Researcher: The target is a DUF3127 domain-containing protein from Prevotellaceae: MREYKVFKLLALRQGTSERTGQEWKSREVVLESTDEVMYPDLIVATLRGDWAENPDFKEGDIVEAGLSFFAHEKDGRWYNNVRIIKIDKR

The starting antibody Fv, numbered sequentially along each chain, is: VH: QVQLVQSGAEVKKPGASVKVSCKAFGYTFTDYYMHWVRQAPGQGLEWVGWIMIDIGMTRYAQKFQGRVTMTRDTSISTAYMELSRLRSDDTAVYYCARGDFGLGHALDSWGQGTMVTVSS VL: DIQMTQSPSSVSASVGDRVTIACQASQYIKTNLNWYQQRPGKAPQLLIYKASSLHSGVPSRFSGSGSGTDFTLTINSLQPEDFATYYCQQNLKLPSTFGGGTKLEIK

Here is the predicted structure of the unmutated complex.
């Protein structure tokens, strides 16, 4: 768990999986580091499910979040993925 | 050639607001930070804040937090700084300056400055 | 806030002299130190970035050194156009802070 500031809440995306028939909801959140350096880090992390639809935090809030980091390969290129696995407004 | 051209001098009363503009020429505006630095008459330089042009993220010195707002309009390559609830010790020349992460975020190009005078 | 202390606050020198200006940070700033020159009535101009890197177009008589908390700007063989005020700046910690300036005057 680490402290971040919510920079942006991007648009809710949702649909139904063709493979499983299950509904899915997702929203990207741009988080910025809160350390006292001149140039903070930014990361885009994905919020899933009911939290994506109705987050109890907003842009500008300080949150504590746990992130899962992973990557996948496609056609010789590697892509980073970050998922929010826990998030609490401070 | 890189050039930053600022709006003209302003005279304001205490309690008013001022908005200074900074138009950029000769480079890709969205690739850089824009900083604002002020200099009171006969005094040194004081950093006010920056805006990351491409995404609009800002950082301000704590003493200006709540009174300063930095914005930009990328369609006209122009950055803005608005300072509210002005007081006499806000009298200064306000500079915009380009920050380049490739130069360790040094301020490699400066506007000509905008004199803001706050007096009763 | 990191305080930046410049010394001397002013110096008188002659054309051809070697001048050294000191800048001390109140906290460790690695090499996150820039130097600027400001001529009277003009905007500042970048001289040195990252403590020792010479900005494009700056004459080689200017040099910077130091790391951590103690930094120097050196002007070898002073020229008439070098009479100005010089500022150091740290840009590691928020807020960025400048030294108080060193005014270089003709003797």
């Amino acid at each position: 768990m680490r402290e971040y500031k919510v920079f942006k809440l991007l648009a809710l995306r949702q649909g139904t999986s063709e493979r499983t028939g299950q509904e899915w909801k997702s929203r990207e959140v741009v988080l910025e580091s809160t350390d006292e350096v001149m140039y903070p880090d930014l990361i885009v992390a994905t919020l899933r499910g009911d939290w994506a639809e109705n987050p109890d935090f907003k842009e500008g809030d300080i949150v504590e979040a746990g992130l899962s980091f992973f990557a996948h390969e496609k056609d010789g290129r590697w892509y980073n993925n970050v998922r929010i696995i826990k998030i609490d407004k401070r | 050639q890189v050039q930053l051209v600022q709006s003209g001098a302003e005279v304001k009363k205490p309690g008013a607001s001022v908005k200074v503009s900074c138009k950029a020429f000769g480079y890709t505006f969205t690739d850089y930070y824009m900083h604002w630095v002020r200099q009171a008459p006969g005094q040194g330089l004081e950093w006010v804040g920056w805006i990351m042009i491409d995404i609009g993220m800002t950082r301000y010195a704590q003493k200006f937090q709540g009174r300063v707002t930095m914005t930009r309009d990328t369609s006209i390559s122009t950055a803005y700084m608005e300072l509210s609830r002005l007081r006499s010790d806000d009298t200064a020349v306000y500079y915009c300056a380009r920050g380049d992460f490739g130069l360790g975020h040094a301020l490699d190009s400066w506007g000509q400055g905008t004199m803001v005078t706050v007096s009763s | 806030d990191i305080q930046m202390t410049q010394s001397p606050s002013s110096v008188s020198a002659s054309v051809g002299d070697r001048v050294t200006i000191a800048c001390q940070a109140s906290q460790y700033i690695k090499t996150n130190l820039n130097w600027y020159q400001q001529r009277p009535g003009k905007a500042p101009q970048l001289l040195i970035y990252k403590a020792s890197s010479l900005h494009s177009g700056v004459p080689s008589r200017f040099s910077g050194s130091g790391s951590g908390t103690d930094f120097t700007l050196t002007i070898n063989s002073l020229q008439p156009e070098d009479f100005a005020t010089y500022y150091c700046q740290q840009n590691l910690k928020l807020p960025s802070t400048f030294g108080g300036g060193t005014k270089l005057e003709i003797k």

How does it sit?

Modeller: All structures and binding effects here are computed, not measured. The antibody gathers around a target loop. Heavy-chain Trp50 lies against the loop's Met38, Tyr39 and Pro40, while the light chain hydrogen-bonds to its backbone. Heavy-chain Ile55 and Met57 reach the target's strands.

Researcher: What about heavy-chain Met57Ser with light-chain Asn91Val, Leu94Ser and Ser96Trp?

Modeller: The methionine covers target Phe7, Glu32, Pro40 and Leu42; the others border target Met38. The modelled interface deteriorates sharply, leaving no reliable pose. Lost packing or crowding could be responsible.

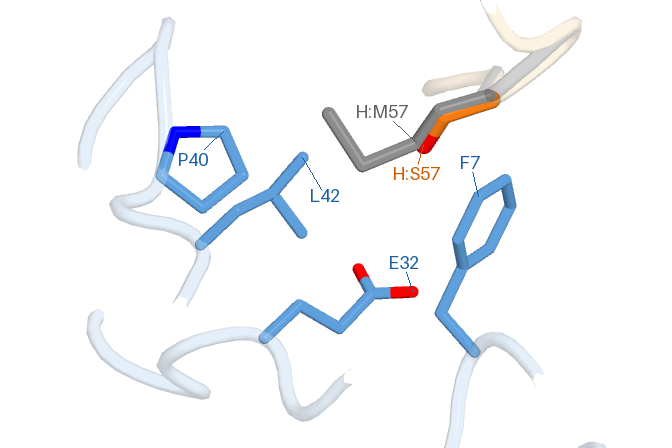
Heavy-chain Met57Ser overlaid on the earlier pose, with the old side chain gray, the new orange, and target Phe7, Glu32, Pro40 and Leu42 blue. Only one of the repeated predictions is pictured each time, with dashes for its possible hydrogen bonds; the discussion ignores those that don't recur across predictions.

Researcher: And heavy-chain Tyr33Trp and Trp50Asn with light-chain Leu94Ile?

Modeller: The tyrosine meets target Tyr39; the tryptophan and leucine meet Met38. This scores far below the start, with no dependable placement. Removing the central tryptophan's broad surface is plausibly costly.

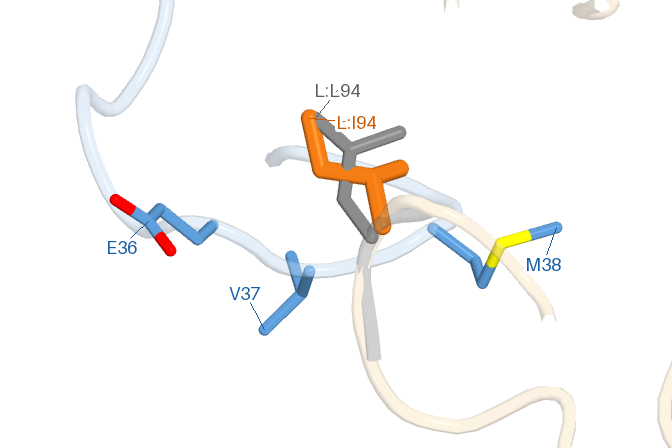
Light-chain Leu94Ile beside target Glu36, Val37 and Met38.

Researcher: Heavy-chain Tyr33Met and Ile55Leu, plus light-chain Ser96Leu?

Modeller: The originals touch target Tyr39, Phe7 and Met38, respectively. The predicted loss is large and the pose uncertain. Hydrophobic character alone appears insufficient.

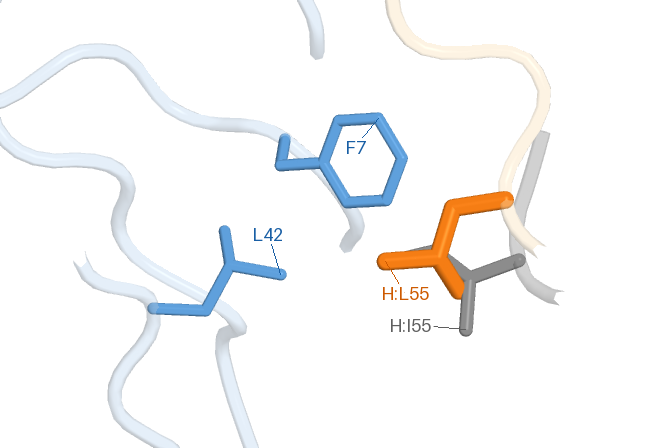
Heavy-chain Ile55Leu near target Phe7 and Leu42.

Researcher: What if heavy-chain Ile55Thr and Gly56Ser accompany light-chain Leu94Ile and Ser96Ile?

Modeller: The first pair borders target Phe7, the second Met38. The modelled interface deteriorates badly. New contacts are unclear, but added polarity may suit the phenyl ring poorly.

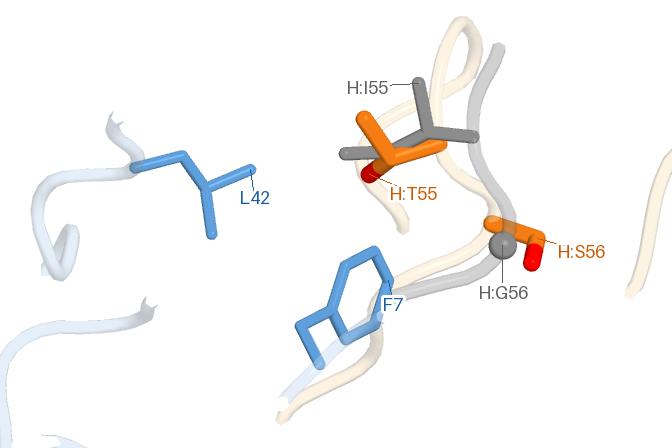
Heavy-chain Ile55Thr and Gly56Ser near target Phe7 and Leu42.

Researcher: Heavy-chain Arg59Tyr with light-chain Leu94Tyr, Pro95Lys and Ser96Ala?

Modeller: The arginine forms a salt bridge with target Glu32, though it sits near the like-charged Lys5; the others adjoin target Met38. This step scores far below the start, without a settled pose. Replacing proline may loosen the light-chain loop.

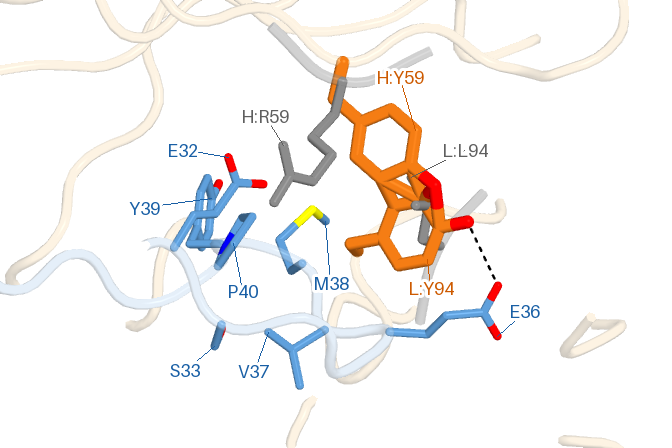
Light-chain Leu94Tyr and heavy-chain Arg59Tyr around target Glu32, Glu36, Met38 and Pro40.

Researcher: How about heavy-chain Met57Gln with light-chain Asn32Tyr, Leu33Val and Leu94Ser?

Modeller: The methionine packs against the target's strands. Light-chain Leu94 touches target Met38 and bonds to Glu36, backbone to backbone; the other two lack stable contacts. The design scores about level, so the start remains the current lead. Glutamine still touches target Phe7 and Leu42 and hydrogen-bonds to Glu32. Heavy-chain Arg59 leaves target Glu32 and Lys5 for the backbone of Asp35 and Val37. Serine preserves leucine's contacts, consistent with a backbone bond needing no large side chain.

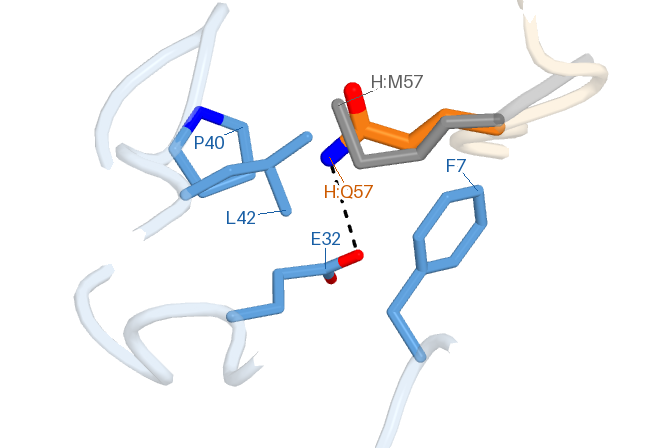
Heavy-chain Met57Gln among target Phe7, Glu32, Pro40 and Leu42.

Researcher: Heavy-chain Arg59Tyr and His105Ile with light-chain Pro95Ser and Ser96Ala?

Modeller: The arginine pairs with target Glu32, the histidine meets Tyr39, and the others border Met38. A large predicted loss follows, with no trustworthy pose to explain it.

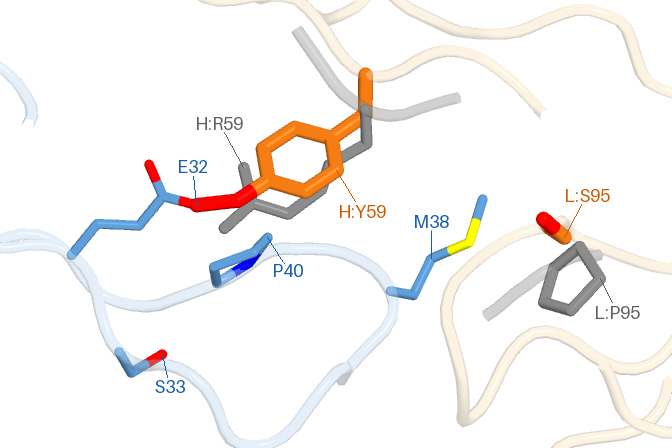
Heavy-chain Arg59Tyr and light-chain Pro95Ser near target Glu32, Met38 and Pro40.

Researcher: Heavy-chain Met57Glu and Phe101Gly with light-chain Leu94Ile?

Modeller: The methionine reaches target Glu32 and the leucine Met38; the phenylalanine has no lasting contact. The modelled interface deteriorates greatly. Placement is uncertain, but glutamate could repel target Glu32.

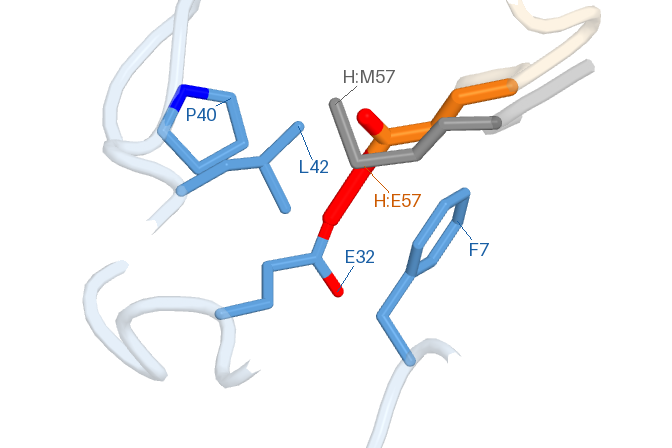
Heavy-chain Met57Glu among target Phe7, Glu32, Pro40 and Leu42.

Researcher: What comes of heavy-chain Ile55Pro with light-chain Leu92Gly, Pro95Gln and Ser96Asp?

Modeller: The isoleucine touches target Phe7. The rest adjoin target Met38, the leucine through a backbone hydrogen bond. This scores below the start, with contacts unresolved. Changes involving proline and glycine may reshape both antibody loops.

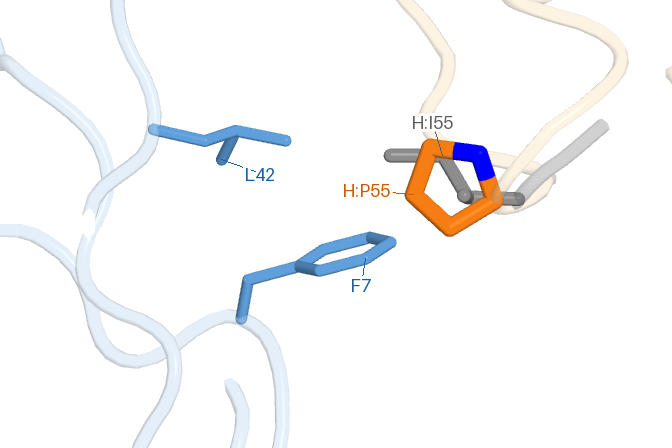
Heavy-chain Ile55Pro near target Phe7 and Leu42.

Researcher: Heavy-chain Met57Gln and Arg59Lys with light-chain Lys93Arg and Leu94Ser?

Modeller: Both heavy-chain residues contact target Glu32 and Pro40. The light-chain lysine grazes the target loop, and the leucine bonds to its backbone. The modelled interface improves, making this the current lead. Glutamine again hydrogen-bonds to target Glu32, and light-chain contacts persist. The new lysine rests against target Met38 and Pro40, without the salt bridge or the proximity to Lys5. Reduced repulsion might help, though the earlier glutamine design also avoided it and only scored level.

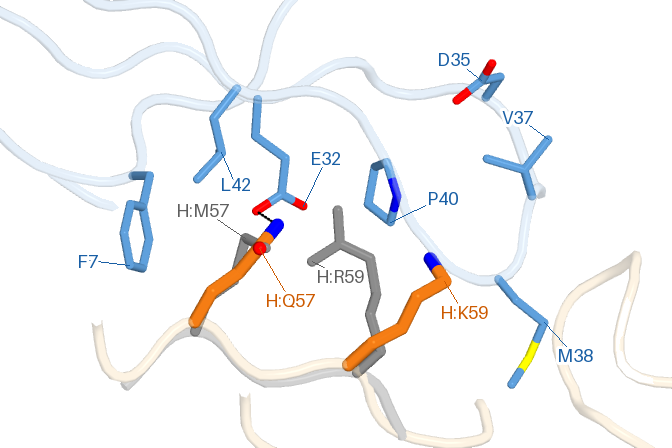
Heavy-chain Met57Gln and Arg59Lys around target Phe7, Glu32, Met38 and Pro40.

Researcher: From there, heavy-chain Tyr33Lys, Ile55Tyr and Gln57Leu with light-chain Arg93Lys?

Modeller: The heavy-chain residues meet target Tyr39, Phe7 and Glu32, respectively; the arginine skims the loop. The predicted loss is large, with no clear pose. Leucine cannot supply glutamine's side-chain hydrogen bond, which may contribute.

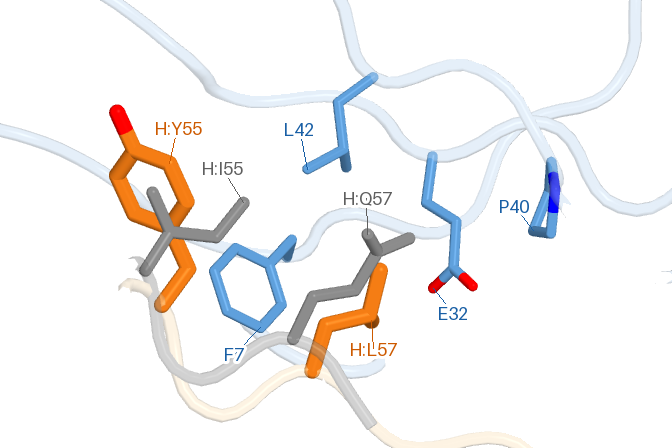
Heavy-chain Gln57Leu and Ile55Tyr near target Phe7, Glu32, Pro40 and Leu42.

Researcher: Heavy-chain Ile55Tyr and Gln57Tyr with light-chain Pro95Tyr?

Modeller: The first two share target Phe7, while the proline brushes Met38. This scores far below the current lead and cannot be placed reliably. The rings may be too bulky.

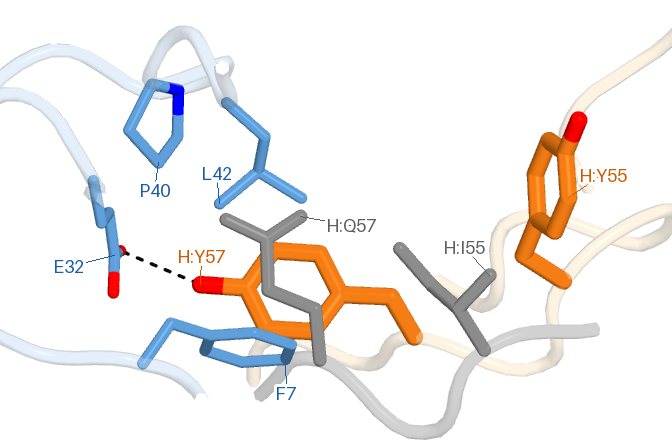
Heavy-chain Gln57Tyr and Ile55Tyr near target Phe7, Glu32, Pro40 and Leu42.

Researcher: And heavy-chain Ile55Tyr, Gly56Phe and His105Val with light-chain Ser94Val?

Modeller: The first two border target Phe7, the histidine Tyr39, and the serine Glu36 and Met38. The modelled interface deteriorates severely. Without a credible pose, crowding near target Phe7 is only a guess.

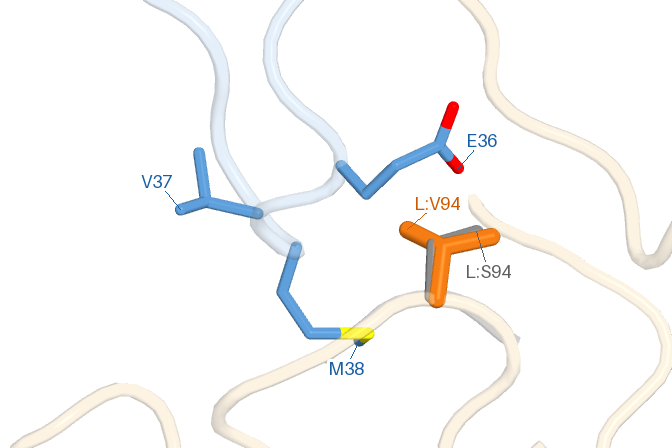
Light-chain Ser94Val beside target Glu36, Val37 and Met38.

Researcher: Heavy-chain Tyr33Arg and Thr58Ile with light-chain Lys30Asp and Leu33Val?

Modeller: Only the tyrosine has a consistent contact, with target Tyr39. This step brings a predicted gain, and all four changes carry forward. Arginine also lies against that ring, while heavy-chain His35 loses a hydrogen bond to it. Arginine's flat, charged end can suit aromatic rings, but the contacts do not establish the cause.

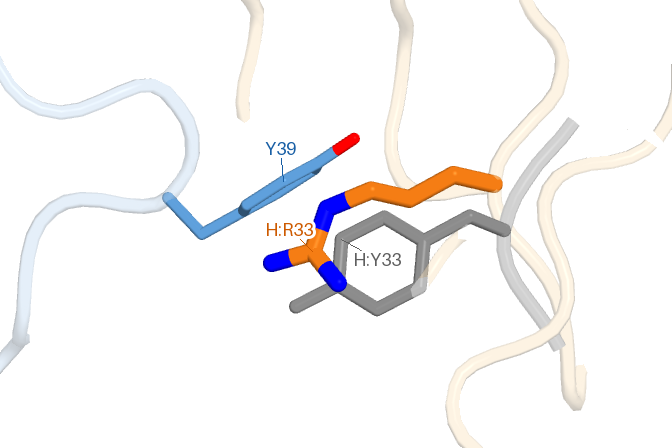
Heavy-chain Tyr33Arg beside target Tyr39.

Researcher: How about heavy-chain Arg33Trp, Gln57Leu and His105Met?

Modeller: The arginine and histidine touch target Tyr39, and the glutamine bonds to Glu32. The design scores below the current lead. All three replacements maintain packing, but that hydrogen bond disappears, and heavy-chain Lys59 shifts from target Pro40 to Met38. Packing perhaps cannot replace a polar partner for the acid.

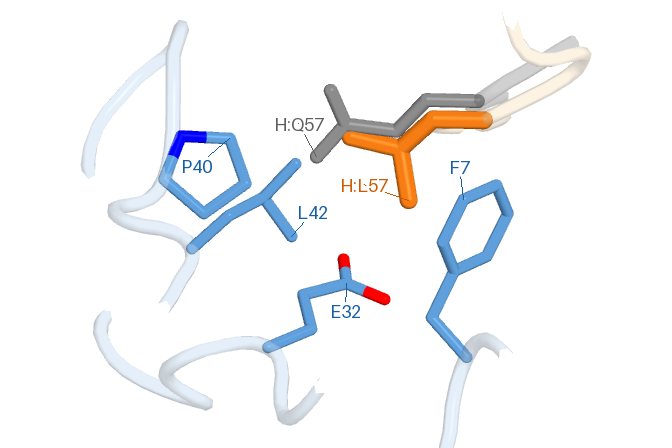
Heavy-chain Gln57Leu among target Phe7, Glu32, Pro40 and Leu42.

Researcher: Heavy-chain Met52Asn and Asp54Gly with light-chain Asn91Asp?

Modeller: The heavy-chain pair makes no sustained contact; the light-chain asparagine just reaches target Met38 and Tyr39. The modelled interface improves, and this becomes the current lead. Aspartate now packs against both target residues. That closer fit may help, as might indirect effects from the heavy-chain loop.

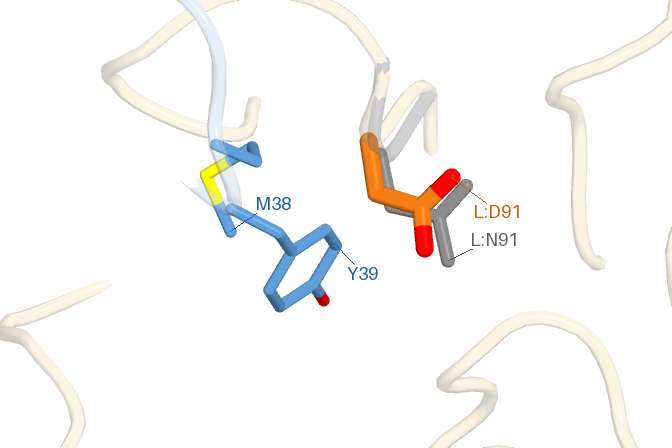
Light-chain Asn91Asp beside target Met38 and Tyr39.

Researcher: Heavy-chain Trp50Ser and Ile55Trp with light-chain Asp91Glu and Ser96Asn?

Modeller: The isoleucine meets target Phe7; the others surround Met38, whose backbone the tryptophan hydrogen-bonds. A large predicted loss results, leaving the pose undetermined. Serine probably cannot fill the tryptophan's place.

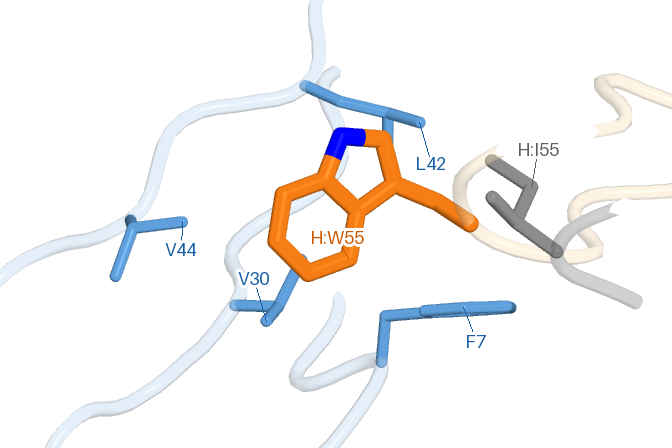
Heavy-chain Ile55Trp near target Phe7, Val30, Leu42 and Val44.

Researcher: Which design is best overall?

Modeller: It carries heavy-chain Tyr33Arg, Met52Asn, Asp54Gly, Met57Gln, Thr58Ile and Arg59Lys, with light-chain Lys30Asp, Leu33Val, Asn91Asp, Lys93Arg and Leu94Ser. It scores far above the start, and its interface is predicted with moderate confidence. Its sequence is: VH: QVQLVQSGAEVKKPGASVKVSCKAFGYTFTDYRMHWVRQAPGQGLEWVGWINIGIGQIKYAQKFQGRVTMTRDTSISTAYMELSRLRSDDTAVYYCARGDFGLGHALDSWGQGTMVTVSS VL: DIQMTQSPSSVSASVGDRVTIACQASQYIDTNVNWYQQRPGKAPQLLIYKASSLHSGVPSRFSGSGSGTDFTLTINSLQPEDFATYYCQQDLRSPSTFGGGTKLEIK

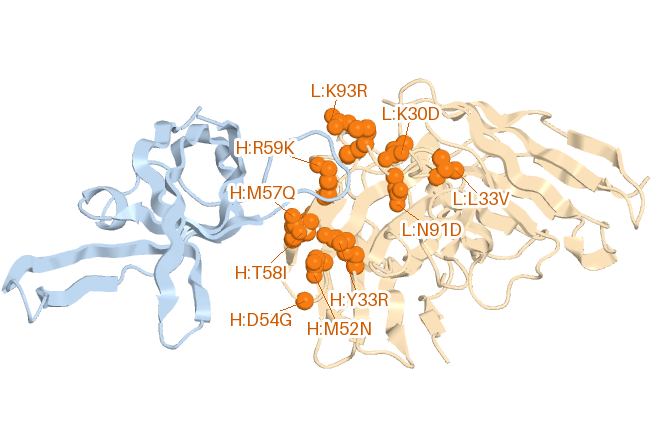
The final complex, with the target pale blue, the binder pale orange, and side chains differing from the start as orange spheres.

Researcher: So what does this target want?

Modeller: The predictions favor enclosing target Met38 and Tyr39 with heavy-chain Trp47, Trp50, His35, His105 and Arg33, all offering flat surfaces, alongside compact light-chain Asp91, Ser94 and Ser96. Light-chain positions 92 and 94 hold the loop through backbone hydrogen bonds. They also favor heavy-chain Ile55 as a hydrophobic partner for target Phe7, heavy-chain Gln57 as a neutral hydrogen-bond donor to target Glu32, and heavy-chain Lys59 against target Pro40.

They argue against replacing heavy-chain Trp50, Ile55 or His105, or light-chain Pro95 or Ser96, against an acid at heavy-chain 57, and against isoleucine, valine or tyrosine at light-chain 94. Every such step brings a predicted loss, although the changes always come in groups, so individual contributions remain inferences.